Nanobody variants against a Streptomyces peptidoglycan binding-like domain

The target is a peptidoglycan binding-like domain-containing protein from Streptomyces.

Target sequence: MPPPPAAKDPRCPTPVPPAPLAPTLRYGDSGAEVEKLQRLLAARGVYSGKFDGKYGTRTENAVSTFQWQNDIEGDDWGVYGPATRRALEG

Starting nanobody, numbered sequentially rather than by an antibody scheme: QVQLQESGGGLVQAGGSLRLSCAASGSIVSRIDIGWYRQAPGKQRELVAVIVGDDTWYADSVKGRFTISRDNAKNTVYLQMDSLRPEDTAVYYCNARYRHSKPVSYWGQGTQVTVSS

Folding the sequences together gives this model.
């Protein structure tokens, strides 16, 4: 495969370091990112638990169900990784 | 590795009921999640119901008519199908996924459901 053309256009920006990756969330995690996830999953109809910011069994089940509905195969089952985040938040 | 065996398919008249079974071996069904798919001739496979832990989800086309359930003692997941319609005619497959695992799933061999008008 040919390499991508680099720097042939002076308007091509200097490679910017990627923004810090949003954290992968999994069973046992807690915090504001988990609460945000719970609210997003509830909006999709797959989460009916508390918005307590604790990635417990109910949150894990909802992530797995979302992954199933959307044929997401880039993350482990029940783990809110980059592929699942892209599908839910993208 | 889990192995799945579907059963309970057959010929039924429209408005009738069937209960499909997805019997698991090689793993405890309480540690796996189960989805039911169906595939009609010439169509892509579609997801109709899942049970993940104690939580269930149904496709809009089957809500209110199909019920998925888990019987841990029999190591089996059921799909109760009521008010069947000719458009429910398909091969029904169960699919299993392990929690916390790599994104691999396991398929049964399928069971034919035919709904006559």

None of these binders was made or assayed; the structures and the effects on binding are all predictions.

1. The first variant carried R97->M in CDR3 and ranked worse than the starting design. The binder's R97 had lain against two target tryptophans, W68 in a helix and W77 in a loop, and methionine still touched both. Further along CDR3, however, P103 lost contact with the target's E73 and D75, and V104 lost its backbone hydrogen bond to the target's W77. New polar contacts from the binder's D33 and K102 evidently did not compensate. Arginine's flat, charged end suits aromatic rings, and it may also have helped seat the rest of the loop.

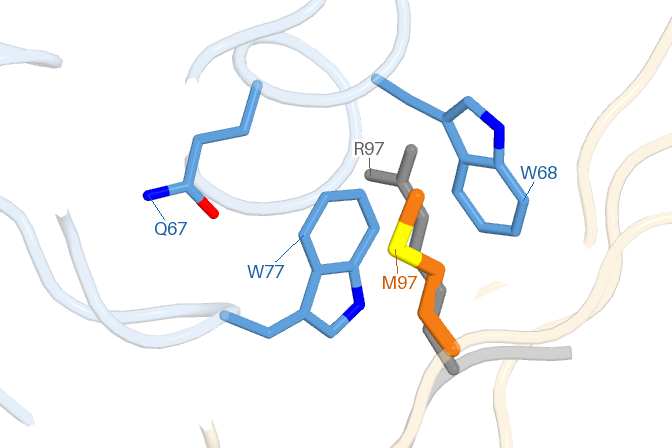
R97->M, with the old side chain in gray, the new one in orange and target residues Q67, W68 and W77 in blue. Dashes in these pictures mark polar contacts in a single prediction; the description keeps to bonds found in a majority of the models.

2. With D55->F in CDR2, computed binding stayed about the same. The aspartate had formed a salt bridge with the target's R58 and a hydrogen bond to its N61. Phenylalanine gave up both and rested against the target's V46 and T65 instead. This looked like an even trade of polar contacts for nonpolar ones, and the edit was not kept.

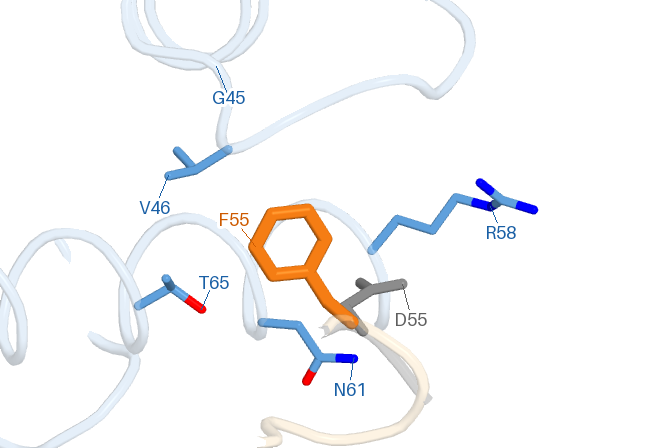
D55->F with target residues G45, V46, R58, N61 and T65.

3. The CDR3 pair R97->L/R99->T was predicted to diminish binding severely. In the starting design, R97 met the target's W68 and W77, while R99 only grazed its T57, E60, N61 and W77. The variant could not be placed reliably on the target, so there were no new contacts to interpret. Losing R97 was a plausible cause given the methionine result, but the two edits were not separated.

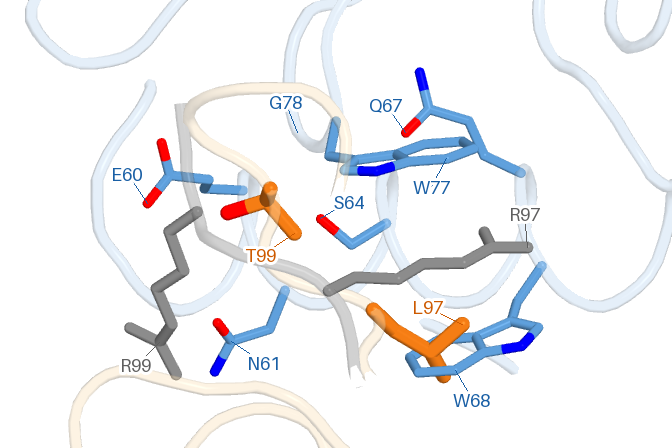
R97->L/R99->T laid onto the earlier design's pose, with target residues including E60, N61, W68 and W77.

4. Y98->F, also in CDR3, left the ranking essentially unchanged. Both rings made only glancing contact with the target's W77, so the tyrosine hydroxyl appeared to contribute little to the interface. The starting sequence remained the best design so far.

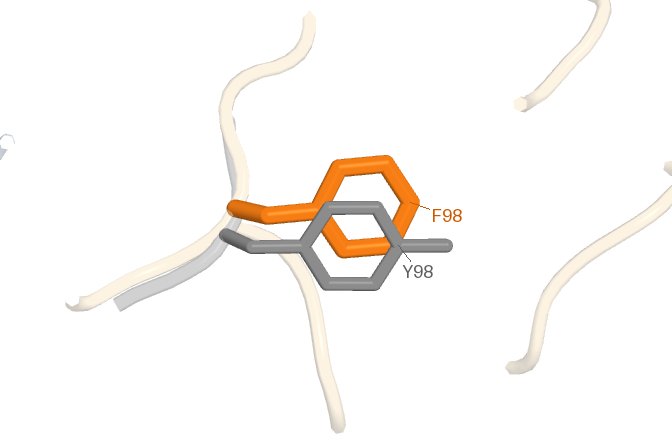
Y98->F, with no target residue near enough to be drawn.

5. In CDR1, D33->F made the modelled interface deteriorate. Aspartate had sat against the target's W68; phenylalanine kept that contact and reached S64 as well. The binder's R99 gained a salt bridge to the target's E60, but its V52 and P103 came away from the target's W68 and D75, respectively. The ring may have been too bulky to fit beside the helix without displacing its neighbours.

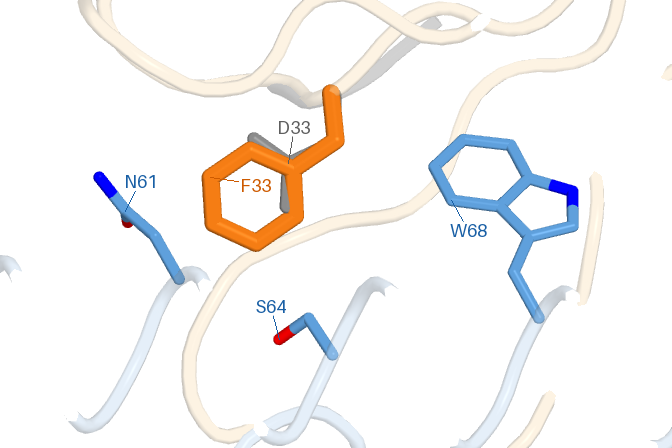
D33->F with target residues N61, S64 and W68.

6. The CDR2 variant V52->Q/D54->Y was inferior by the score. Valine had touched the target's N61 and W68, with a backbone hydrogen bond to N61. Glutamine hydrogen-bonded to the target's S64, T65 and the backbone of N61, while position 54 went from brushing N61 to having no consistent contact. Other contacts shifted too, including a new salt bridge from the binder's framework R45 to the target's D71. The added polar contacts thus brought no net benefit, though neither edit could be blamed alone.

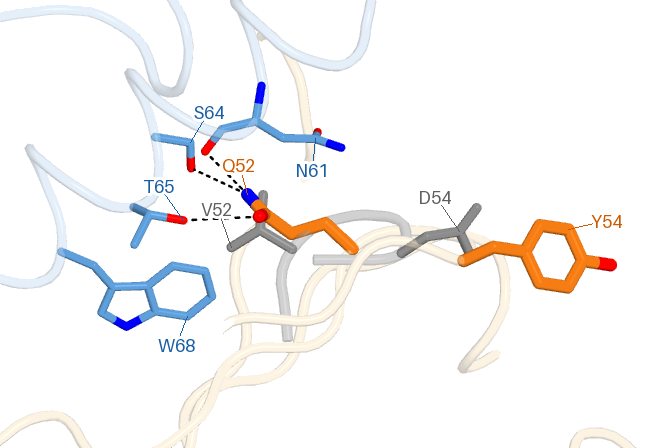
V52->Q/D54->Y with target residues N61, S64, T65 and W68.

7. With V52->A alone, computed binding went up, and this became the best design so far. Alanine stayed against the target's N61 and kept the backbone hydrogen bond, but no longer reached W68. Around it, the binder's D33 gained a hydrogen bond to the target's S64, and the binder's V50 and D55 settled against the target's T65 and R58, respectively. The smaller side chain probably let this face of the nanobody fit the helix more closely.

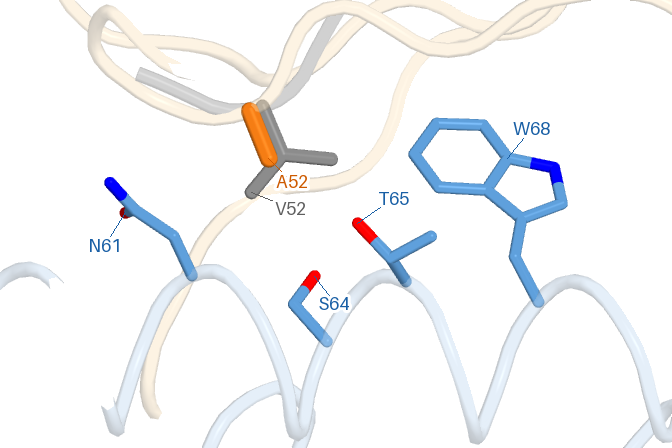
V52->A with target residues N61, S64, T65 and W68.

8. V104->I in CDR3, made on the A52 design, ranked about level with it and was not adopted. Both residues made the same backbone hydrogen bond to the target's W77. A contact made through the main chain would be expected to change little with one more carbon in the side chain.

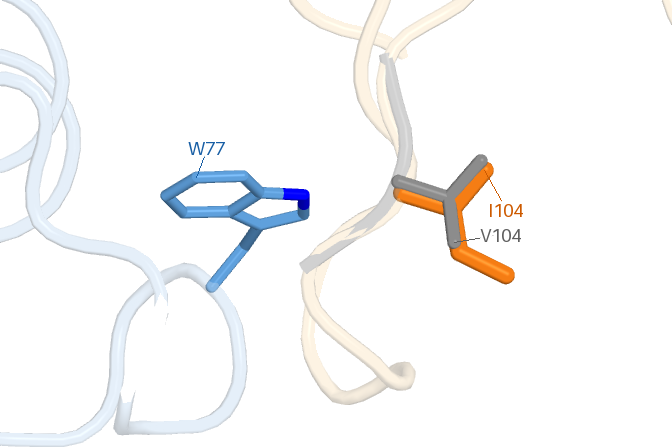
V104->I with target residue W77.

9. One residue along, S105->N was predicted to boost binding. Serine had made no lasting contact with the target, whereas asparagine hydrogen-bonded to E73 in a target loop. Its amide reaches further than a serine hydroxyl and is a good donor to a carboxylate, which may have contributed to the gain. The edit joined A52 in the best design so far.

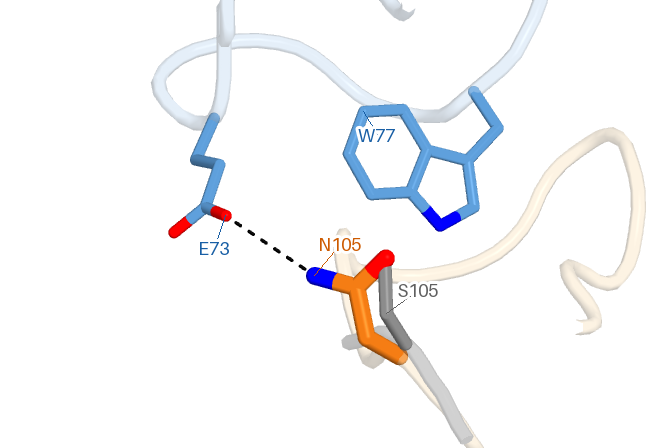
S105->N with target residues E73 and W77.

10. Back in CDR2, A52->Y sent computed binding down. Where alanine had contacted only the target's N61, tyrosine lay against N61 and S64 and made hydrogen bonds to N61 and T65. Meanwhile the binder's D33 lost its hydrogen bond to the target's S64, and the binder's D55 lost its salt bridge to the target's R58. The same outlying contacts appeared as in the Q52 variant, including binder R45 with target D71. This suggested that a large residue at 52 shifted the nanobody on the helix, however well it bonded locally. Alanine stayed.

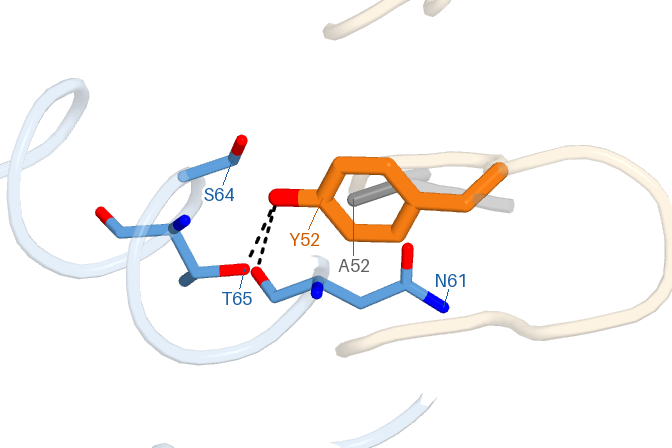
A52->Y with target residues N61, S64 and T65.

11. K102->P in CDR3 made no appreciable difference by the score and was set aside. Lysine and proline both only skimmed the target's D76 and W77. The binder's R99 lost contact with the target's S64, and N105 lost its hydrogen bond to the target's E73. That these losses cost so little was a reason not to explain the N105 gain by that bond alone.

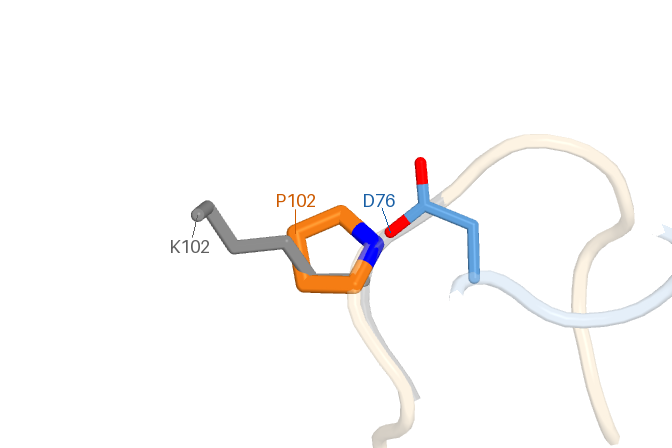
K102->P with target residue D76.

12. With H100->R/V104->I in CDR3, the modelled interface improved, and both edits passed into the best design so far. Histidine had touched and hydrogen-bonded to the target's E60. Arginine made a salt bridge there, extended to the target's Y27 and preserved the main-chain hydrogen bond with its W77. I104 kept the backbone bond that valine had made, while the binder's R99 lost contact with the target's S64. Since V104->I alone had been neutral, the gain most likely came from R100, whose length and charge suit an acidic residue with an aromatic ring nearby.

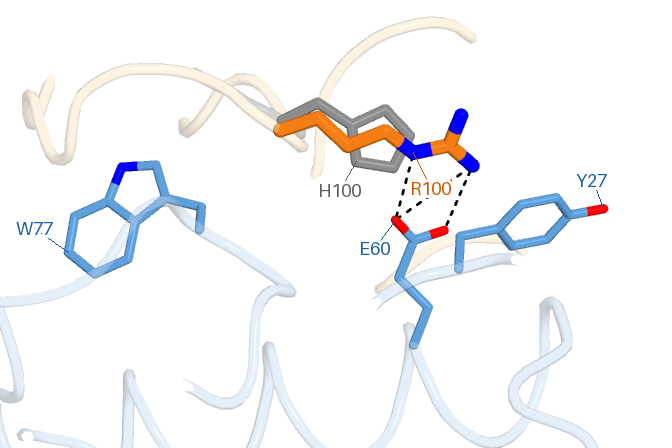
H100->R with target residues Y27, E60 and W77.

13. D33->H/R97->F, spanning CDR1 and CDR3, ranked far worse than the best design so far. Both original residues had contacted the target's W68, with D33 also bonding to its S64 and R97 lying against its W77. No dependable binding geometry emerged for the variant. Two neighbours of W68 had changed at once, so this result alone could not apportion the damage.

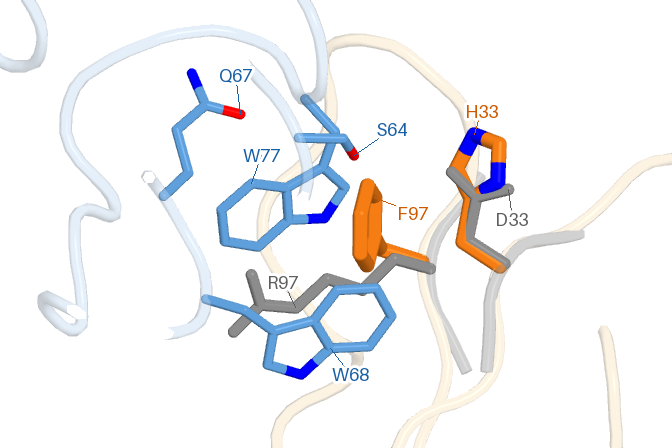
D33->H/R97->F laid onto the earlier design's pose, with target residues S64, Q67, W68 and W77.

14. The single edit R97->S caused computed binding to fall steeply. The nanobody's placement became too uncertain to assign contacts. Serine is short and uncharged, and presumably could not span the target's W68 and W77 as arginine had. Replacing this one residue was enough to unsettle the modelled complex, even with the accumulated improvements in place.

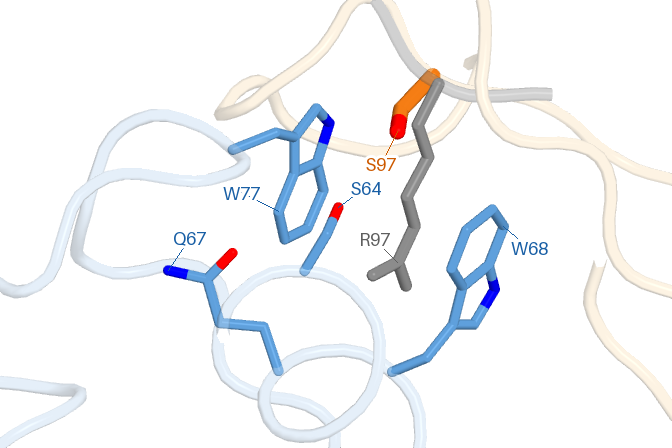
R97->S superposed on the earlier design's pose, with target residues S64, Q67, W68 and W77.

15. R97->F on its own was greatly inferior by the score. Again there was no trustworthy pose, so an aromatic ring did not stand in for arginine against the target's two tryptophans. This edit was sufficient to account for the D33->H/R97->F result, leaving the effect of H33 unknown. Taken together, the variants at 97 suggested a need for both reach and positive charge, with long, flexible methionine the least damaging substitute.

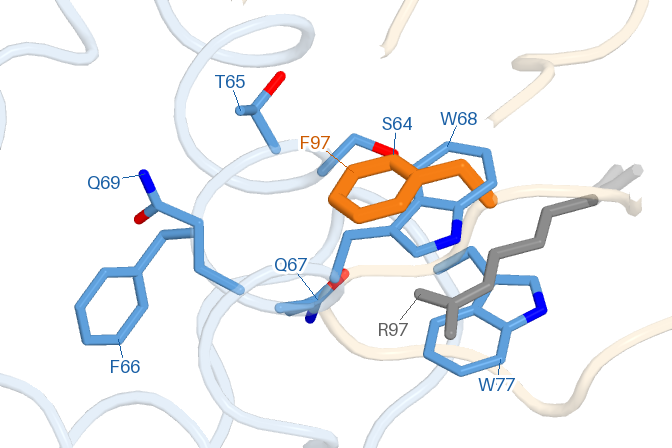
R97->F laid onto the earlier design's pose, with target residues including S64, Q67, W68 and W77.

16. With R100->G/K102->P in CDR3, the modelled interface deteriorated sharply. Glycine lost arginine's contacts with the target's Y27, E60 and W77, making only a faint contact with D76, and proline had no steady partner. The binder's S101 also lost its main-chain bond with the target's W77, while R99 and P103 drew away from the target's E60 and E73. A hydrogen bond gained between binder Y37 and target W68 did not make up for this. K102->P alone had been neutral, so glycine was the likelier cause, although the two edits together may have reshaped the loop.

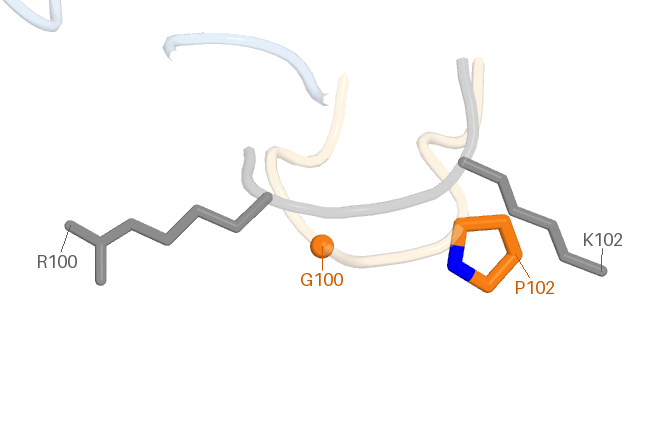
R100->G/K102->P, with the old binder laid onto the new pose and no target residue near enough to be drawn.

The best design overall was variant 12, which carried V52->A/H100->R/V104->I/S105->N. It ranked far better than the starting nanobody, and its interface was predicted with confidence.

Final sequence: QVQLQESGGGLVQAGGSLRLSCAASGSIVSRIDIGWYRQAPGKQRELVAVIAGDDTWYADSVKGRFTISRDNAKNTVYLQMDSLRPEDTAVYYCNARYRRSKPINYWGQGTQVTVSS

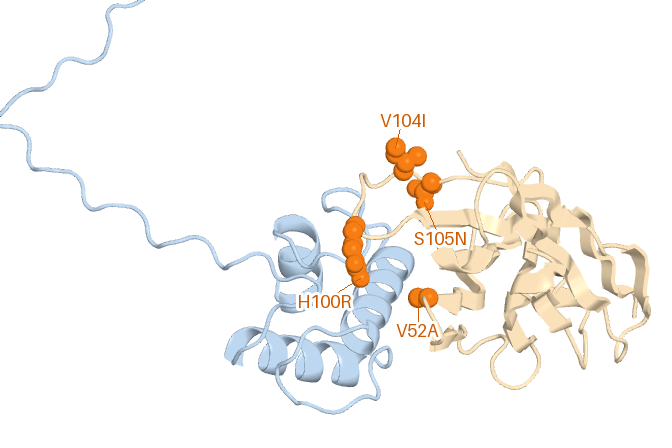
The whole final complex, with the target in pale blue, the binder in pale orange and the side chains that differ from the start as orange spheres.

The predictions favored a binder built around the target's W68 and W77. The binder's D33, Y37, L47, V50, N95 and R97 surrounded W68, and of these only D33 and R97 were varied. Arginine at 97, touching both tryptophans, was the clearest requirement, and aspartate at 33 was preferred to phenylalanine. CDR3 held the target's W77 through backbone hydrogen bonds from positions 100, 101 and 104. It also offered positive or hydrogen-donating side chains to the target's acidic residues, with R99 and R100 facing E60 and N105 facing E73. In CDR2, a small residue at 52 was favored against the target's N61.

There was latitude at binder positions 55, 98, 102 and 104, where the single edits tried were neutral. The predictions argued against replacing R97, adding bulk at 33 or 52, or combining glycine at 100 with proline at 102. Beside the target helix, a side chain that left room for its neighbours was favored over a larger one that made more contacts of its own.